Client: The target is a type II bacterial toxin-antitoxin system ParE-like toxin domain-containing protein from the Patescibacteria group.

Target sequence: MNNISFTLEAHKAVKKDLKKIYPKAAKEIVNKVIPHILENPSIGLPLVGILKGYSKIEFHYQGVSYRIVYNIDREMKIVFIIAVGSREKIYERLMRRIS

Starting binder: DDEDDGFYLYPFENENGEEMFSLVLFGKNAIEKLEEILEKYKGKIAEVVVIKEFYSEKEIEKVKKIAEKYNVKFEISP

Consultant: Every structure and binding outcome here is computed, not measured.

Client: The binder's loop residue Phe26 rests on target Tyr91. Is F26W predicted to hold the target more firmly?

Consultant: Yes, more firmly in the model. Trp26 also reaches target Glu92 and Met95, so its larger ring probably covers more of that helix. This becomes the incumbent.

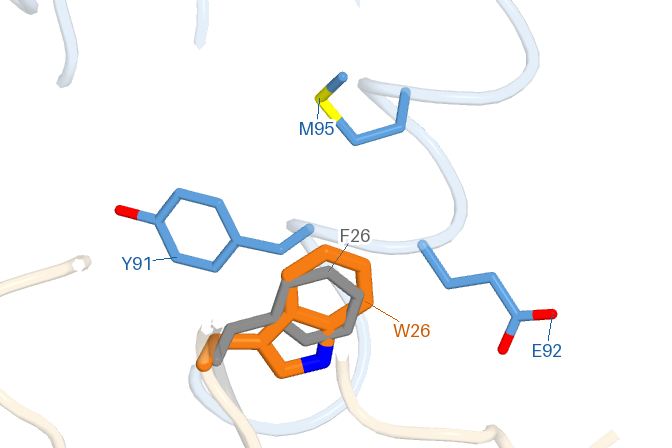
F26W beside target Tyr91, Glu92 and Met95, with the old side chain gray, the new orange and the target blue. These views use one predicted model apiece and draw its polar contacts as dashes; the text goes by what most predictions agree on, which may be fewer bonds.

Client: The binder's terminal Pro78 touches target Leu45, and its backbone hydrogen-bonds to Lys56. With P78R, do we lose predicted affinity?

Consultant: Yes, it falls sharply, and no reliable pose emerges. A long, positive side chain may sit poorly near that leucine and lysine.

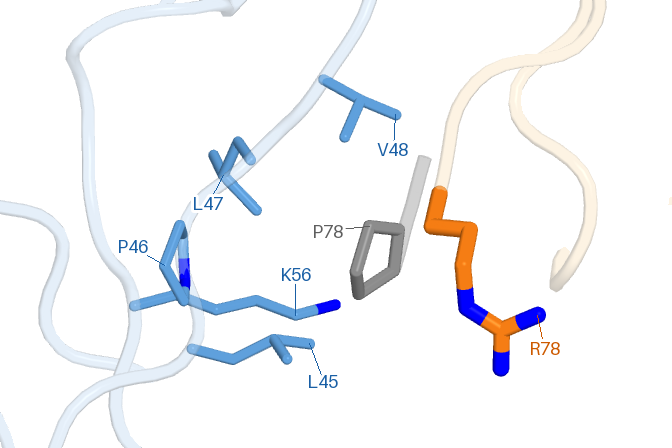
P78R near target Leu45 and Lys56.

Client: Ile51, on the binder's third strand, touches target Tyr91. How does I51F affect binding strength?

Consultant: Predicted strength increases. Phe51 adds target Leu47 and Leu51, apparently filling a hydrophobic hollow, though binder Ser77 loses a hydrogen bond. We carry it forward.

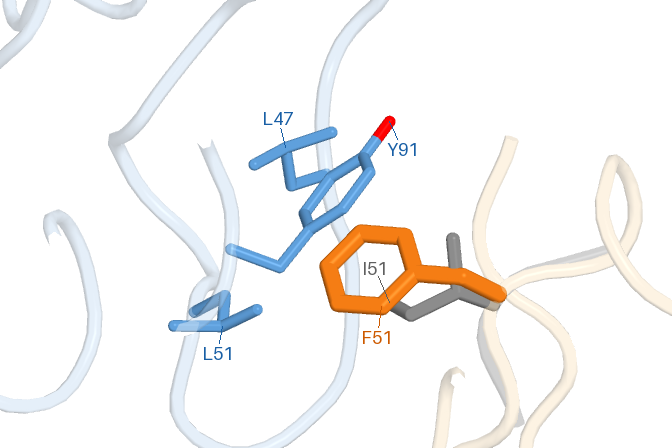
I51F among target Leu47, Leu51 and Tyr91.

Client: Tyr10, on the binder's first strand, contacts target Ile50, Met95, Ile98 and Ser99, and hydrogen-bonds to Ile98's backbone. Up, down or flat for Y10L?

Consultant: About flat, as predicted. Leucine keeps all four neighbors without the hydrogen bond, suggesting that packing matters more here. The incumbent stays.

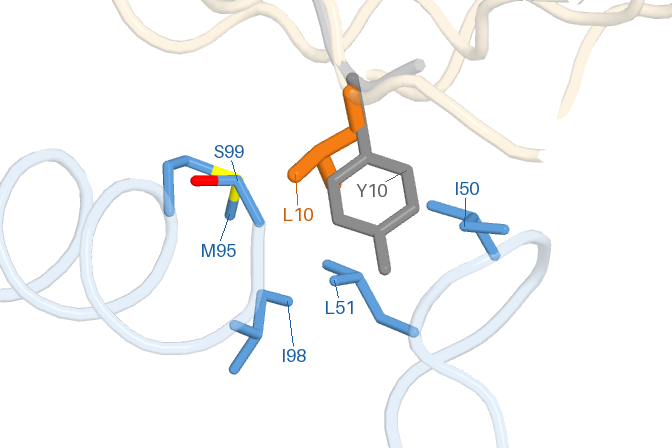
Y10L with target Ile50, Met95, Ile98 and Ser99.

Client: Binder Trp26 spans target Tyr91, Glu92 and Met95. Would reverting with W26F bind more firmly than the incumbent?

Consultant: No, far less firmly in the model. Phenylalanine misses Met95, so tryptophan's reach seems to matter even with binder Phe51 present.

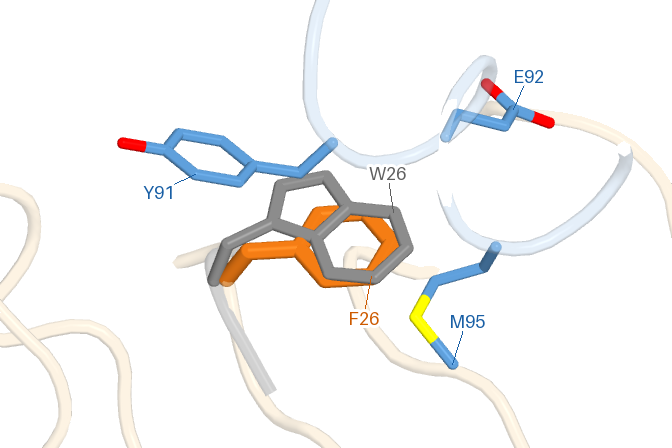
W26F against target Tyr91, Glu92 and Met95.

Client: The binder's loop residue Glu53 forms salt bridges with target Lys56, Arg67 and Arg87, and hydrogen-bonds to Tyr91. Does E53L cost affinity?

Consultant: Yes, predicted affinity plunges, leaving no trustworthy pose. Leucine cannot pair with that positive cluster, which likely anchors the binder.

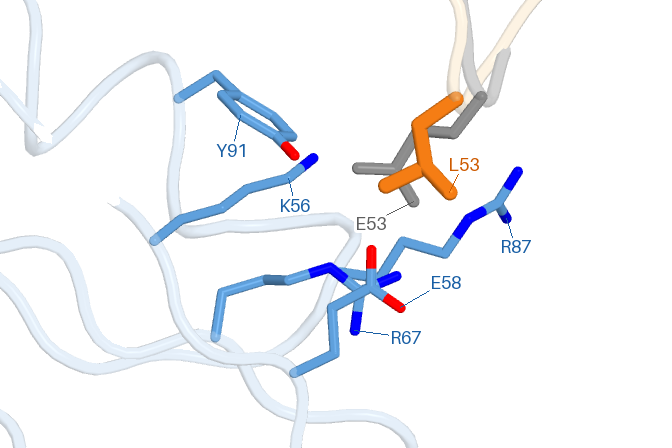
E53L near target Lys56, Arg67 and Arg87.

Client: Binder Asp4 lies against the like-charged target Glu92, while binder Glu47 touches Gly49 and hydrogen-bonds to Ile50's backbone. What is the impact of D4N/E47L?

Consultant: Predicted binding weakens greatly, with no dependable pose. Losing Glu47's hydrogen bond could outweigh any relief of repulsion, but neither change is isolated.

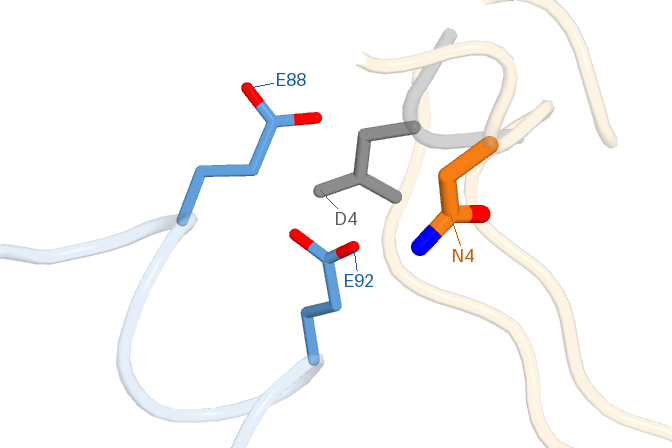
D4N near target Glu88 and Glu92.

Client: Binder Tyr10 lies on target Ile50, Met95, Ile98 and Ser99, and third-strand Val49 grazes the target's Val48–Ile50 loop. Up, down or flat for Y10L/V49I?

Consultant: Up, by prediction. Leu10 keeps those neighbors, and Ile49 settles against target Val48 and Gly49. Since Y10L alone is neutral, isoleucine's extra carbon probably supplies the gain. Both changes join the incumbent.

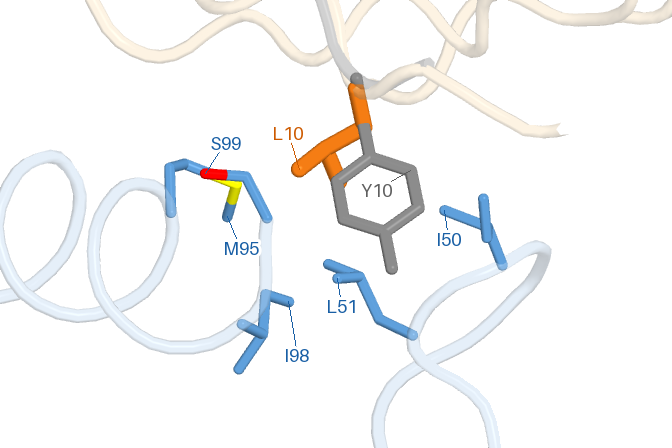
Y10L beside target Ile50, Met95 and Ile98.

Client: The binder's loop residue Phe54 lies against target Arg87 and Tyr91. Does F54N tighten the hold?

Consultant: No, the modelled hold is much looser. Asn54 finds no stable partner, the binder shifts, and its Glu53 loses the salt bridge and backbone hydrogen bond to Arg87. The ring may brace that anchor.

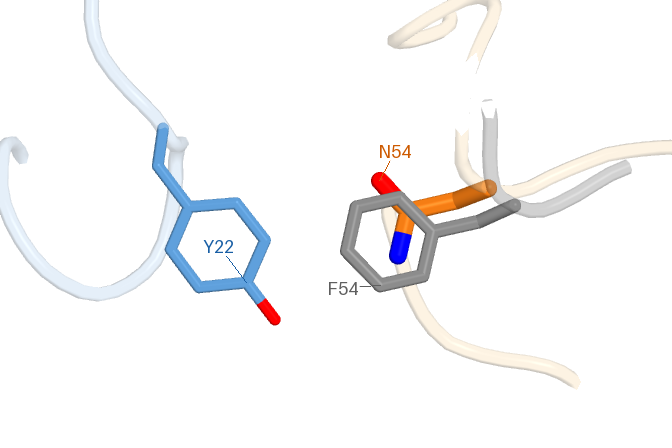
F54N with target Tyr22.

Client: Binder Lys42 has no lasting target contact, whereas Phe54 meets target Arg87 and Tyr91. Do we lose affinity with K42R/F54N?

Consultant: Yes, predicted affinity drops steeply. Neither new residue engages the target, and the same shift and Arg87 losses recur. F54N alone is enough to explain this.

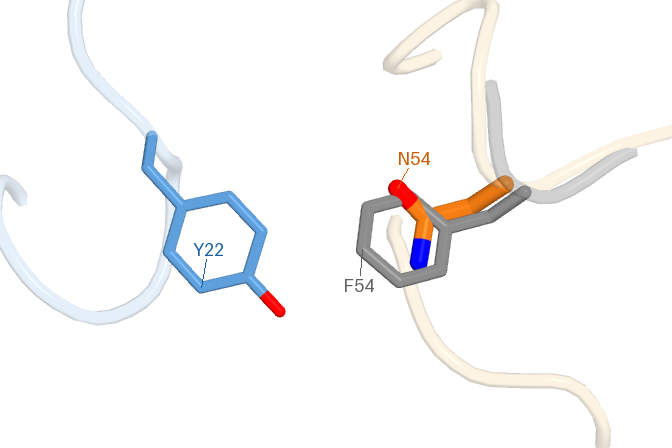
The F54N change of K42R/F54N, with target Tyr22.

Client: What does F54Y, adding a hydroxyl to the binder ring beside target Arg87 and Tyr91, do to binding strength?

Consultant: Predicted strength decreases greatly. Tyr54 touches target Pro23 instead, and binder Glu53 loses hold of Tyr91. A ring alone seems insufficient, perhaps because the hydroxyl doesn't fit the original site.

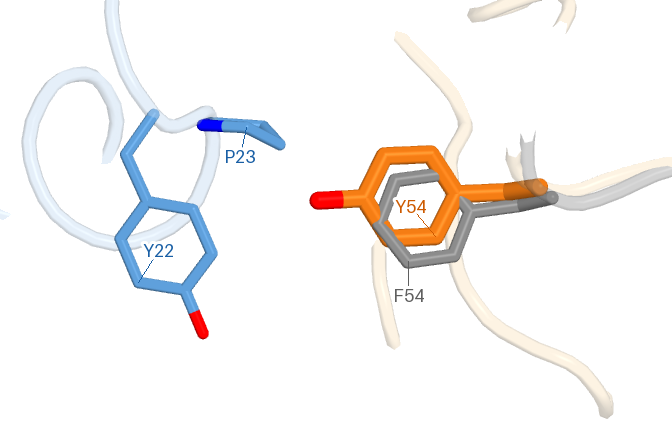
F54Y near target Tyr22 and Pro23.

Client: Binder Phe51 now contacts target Leu47, Leu51, Tyr91 and Met95. Up, down or flat for the reversion F51I?

Consultant: Far down, in the prediction. Isoleucine keeps only Tyr91, presumably leaving the hollow underfilled.

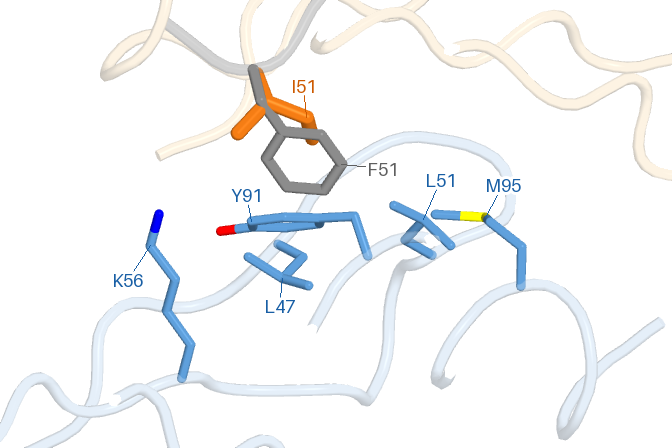
F51I among target Leu47, Leu51, Tyr91 and Met95.

Client: Binder Trp26 covers target Tyr91, Glu92 and Met95. Would W26M grip more firmly?

Consultant: No, the predicted grip is far weaker. Methionine touches only Tyr91, and binder Tyr8 and Leu10 lose contacts at the helix's end. A flexible chain apparently cannot replace the broad ring.

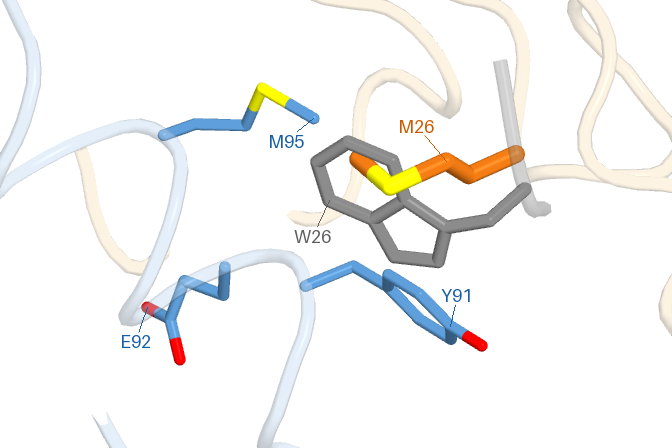
W26M against target Tyr91, Glu92 and Met95.

Client: Val24, on the binder's second strand, touches target Met95, as does binder Phe51, which also meets Leu47, Leu51 and Tyr91. Does V24F/F51Y cost affinity?

Consultant: Yes, heavily, in the model. The binder docks differently, with Phe24 on target Lys15 and Leu18, and Tyr51 on Pro23 and Ala26, hydrogen-bonding to Leu18's backbone. Crowding may displace it, but I can't single out either change.

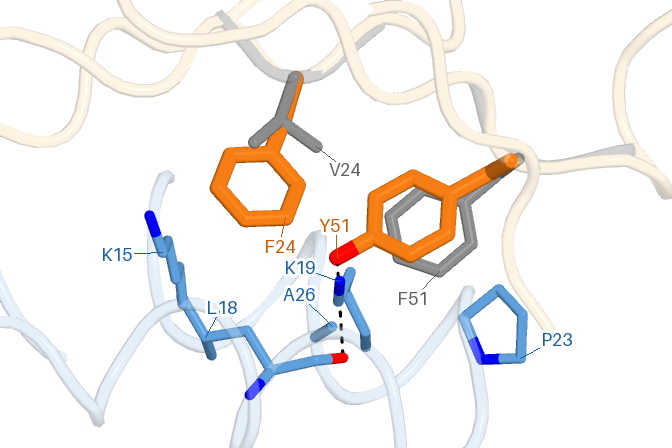
V24F/F51Y with target Lys15, Leu18, Pro23 and Ala26.

Client: The binder's loop residue Glu3 only brushes target Glu92. What is the impact of E3L?

Consultant: Predicted strength is essentially unaffected. Leu3 skims target Glu92 and Arg96, probably too lightly to matter. We keep the incumbent.

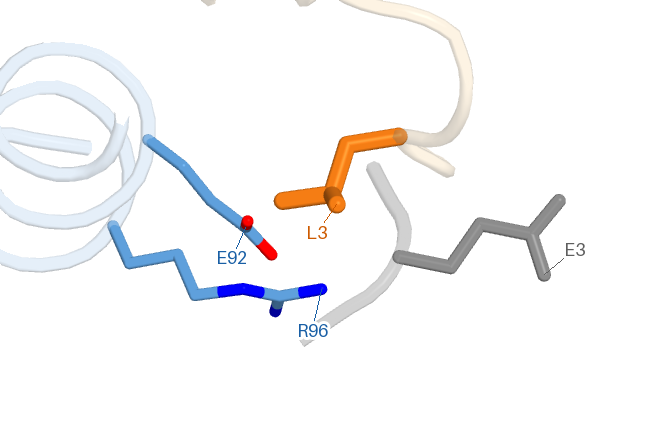
E3L near target Glu92 and Arg96.

Client: Binder Ile49 sits against target Val48 and Gly49. Up, down or flat for I49M?

Consultant: Well down, by prediction. Met49 keeps both and adds target Leu51, but binder Phe51 loses target Leu47. The longer chain may intrude on the ring's space.

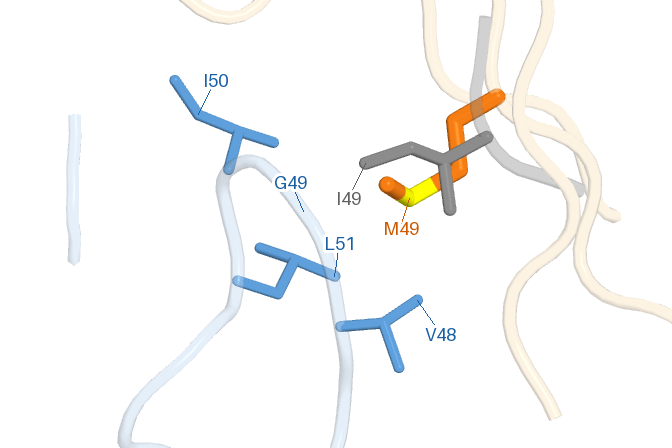
I49M beside target Val48, Gly49 and Leu51.

Client: Binder Pro11 grazes target Ser99, and binder Glu53 pairs with Lys56, Arg67 and Arg87. Does P11K/E53I bind more firmly?

Consultant: No, far less firmly in the prediction, with no credible pose. Given E53L, losing the acid could suffice, though P11K's share is unknown.

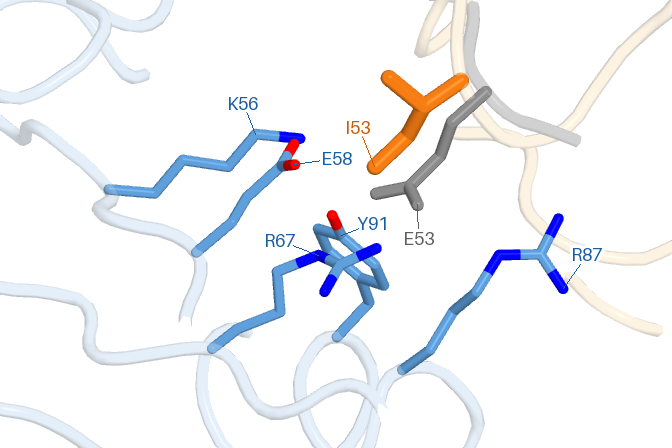
E53I near target Lys56, Arg67 and Arg87.

Client: Binder Phe51 nestles among target Leu47, Leu51, Tyr91 and Met95. If we make F51W, do we lose affinity?

Consultant: Yes, predicted affinity falls a long way. Trp51 trades target Met95 for Leu94 and keeps the rest. Those contacts hardly explain so large a loss, though the ring may be oversized.

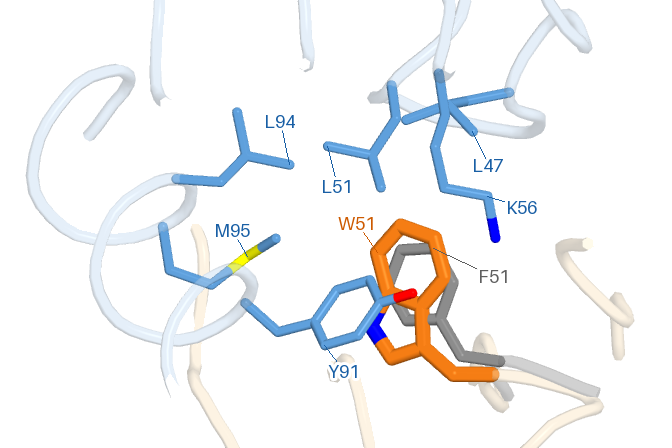
F51W among target Leu47, Leu51, Tyr91, Leu94 and Met95.

Client: Which design is best overall?

Consultant: The incumbent, Y10L/F26W/V49I/I51F, which has a confidently modelled interface and is predicted to bind far better than the start.

Final sequence: DDEDDGFYLLPFENENGEEMFSLVLWGKNAIEKLEEILEKYKGKIAEVIVFKEFYSEKEIEKVKKIAEKYNVKFEISP

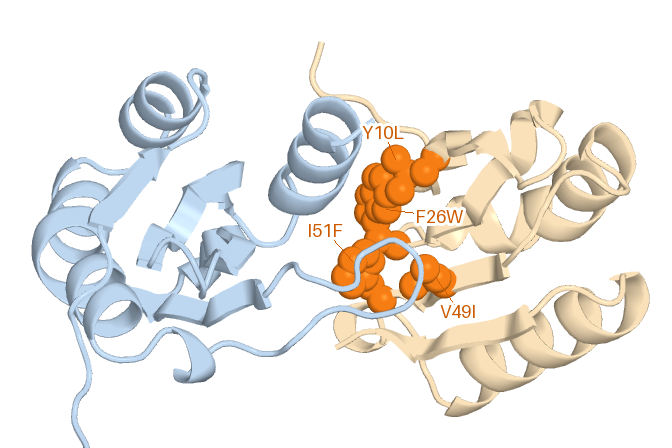
The final complex, with the target pale blue, the binder pale orange and changed side chains as orange spheres.

Client: What does this target want from a binder?

Consultant: The predictions favor closely fitted hydrophobic side chains beside a charged anchor. On the binder, that means tryptophan at 26 across the target's Tyr91–Met95 stretch, phenylalanine at 51 between that helix and the Leu47–Leu51 loop, and isoleucine at 49 against the loop. Glu53 supplies the negative charge for target Lys56, Arg67 and Arg87, with Phe54 alongside.

Binder position 10 accepts leucine or tyrosine, and position 3 leucine or glutamate. Pro78 is worth keeping, as are Val24 and Glu47, although those two are only changed in combination.

The predictions argue against a hydrophobic residue at 53, asparagine or tyrosine at 54, a smaller side chain at 26, methionine at 49 and arginine at 78. At 51, isoleucine and tryptophan both fall well short of phenylalanine, so fit appears to count for more than bulk.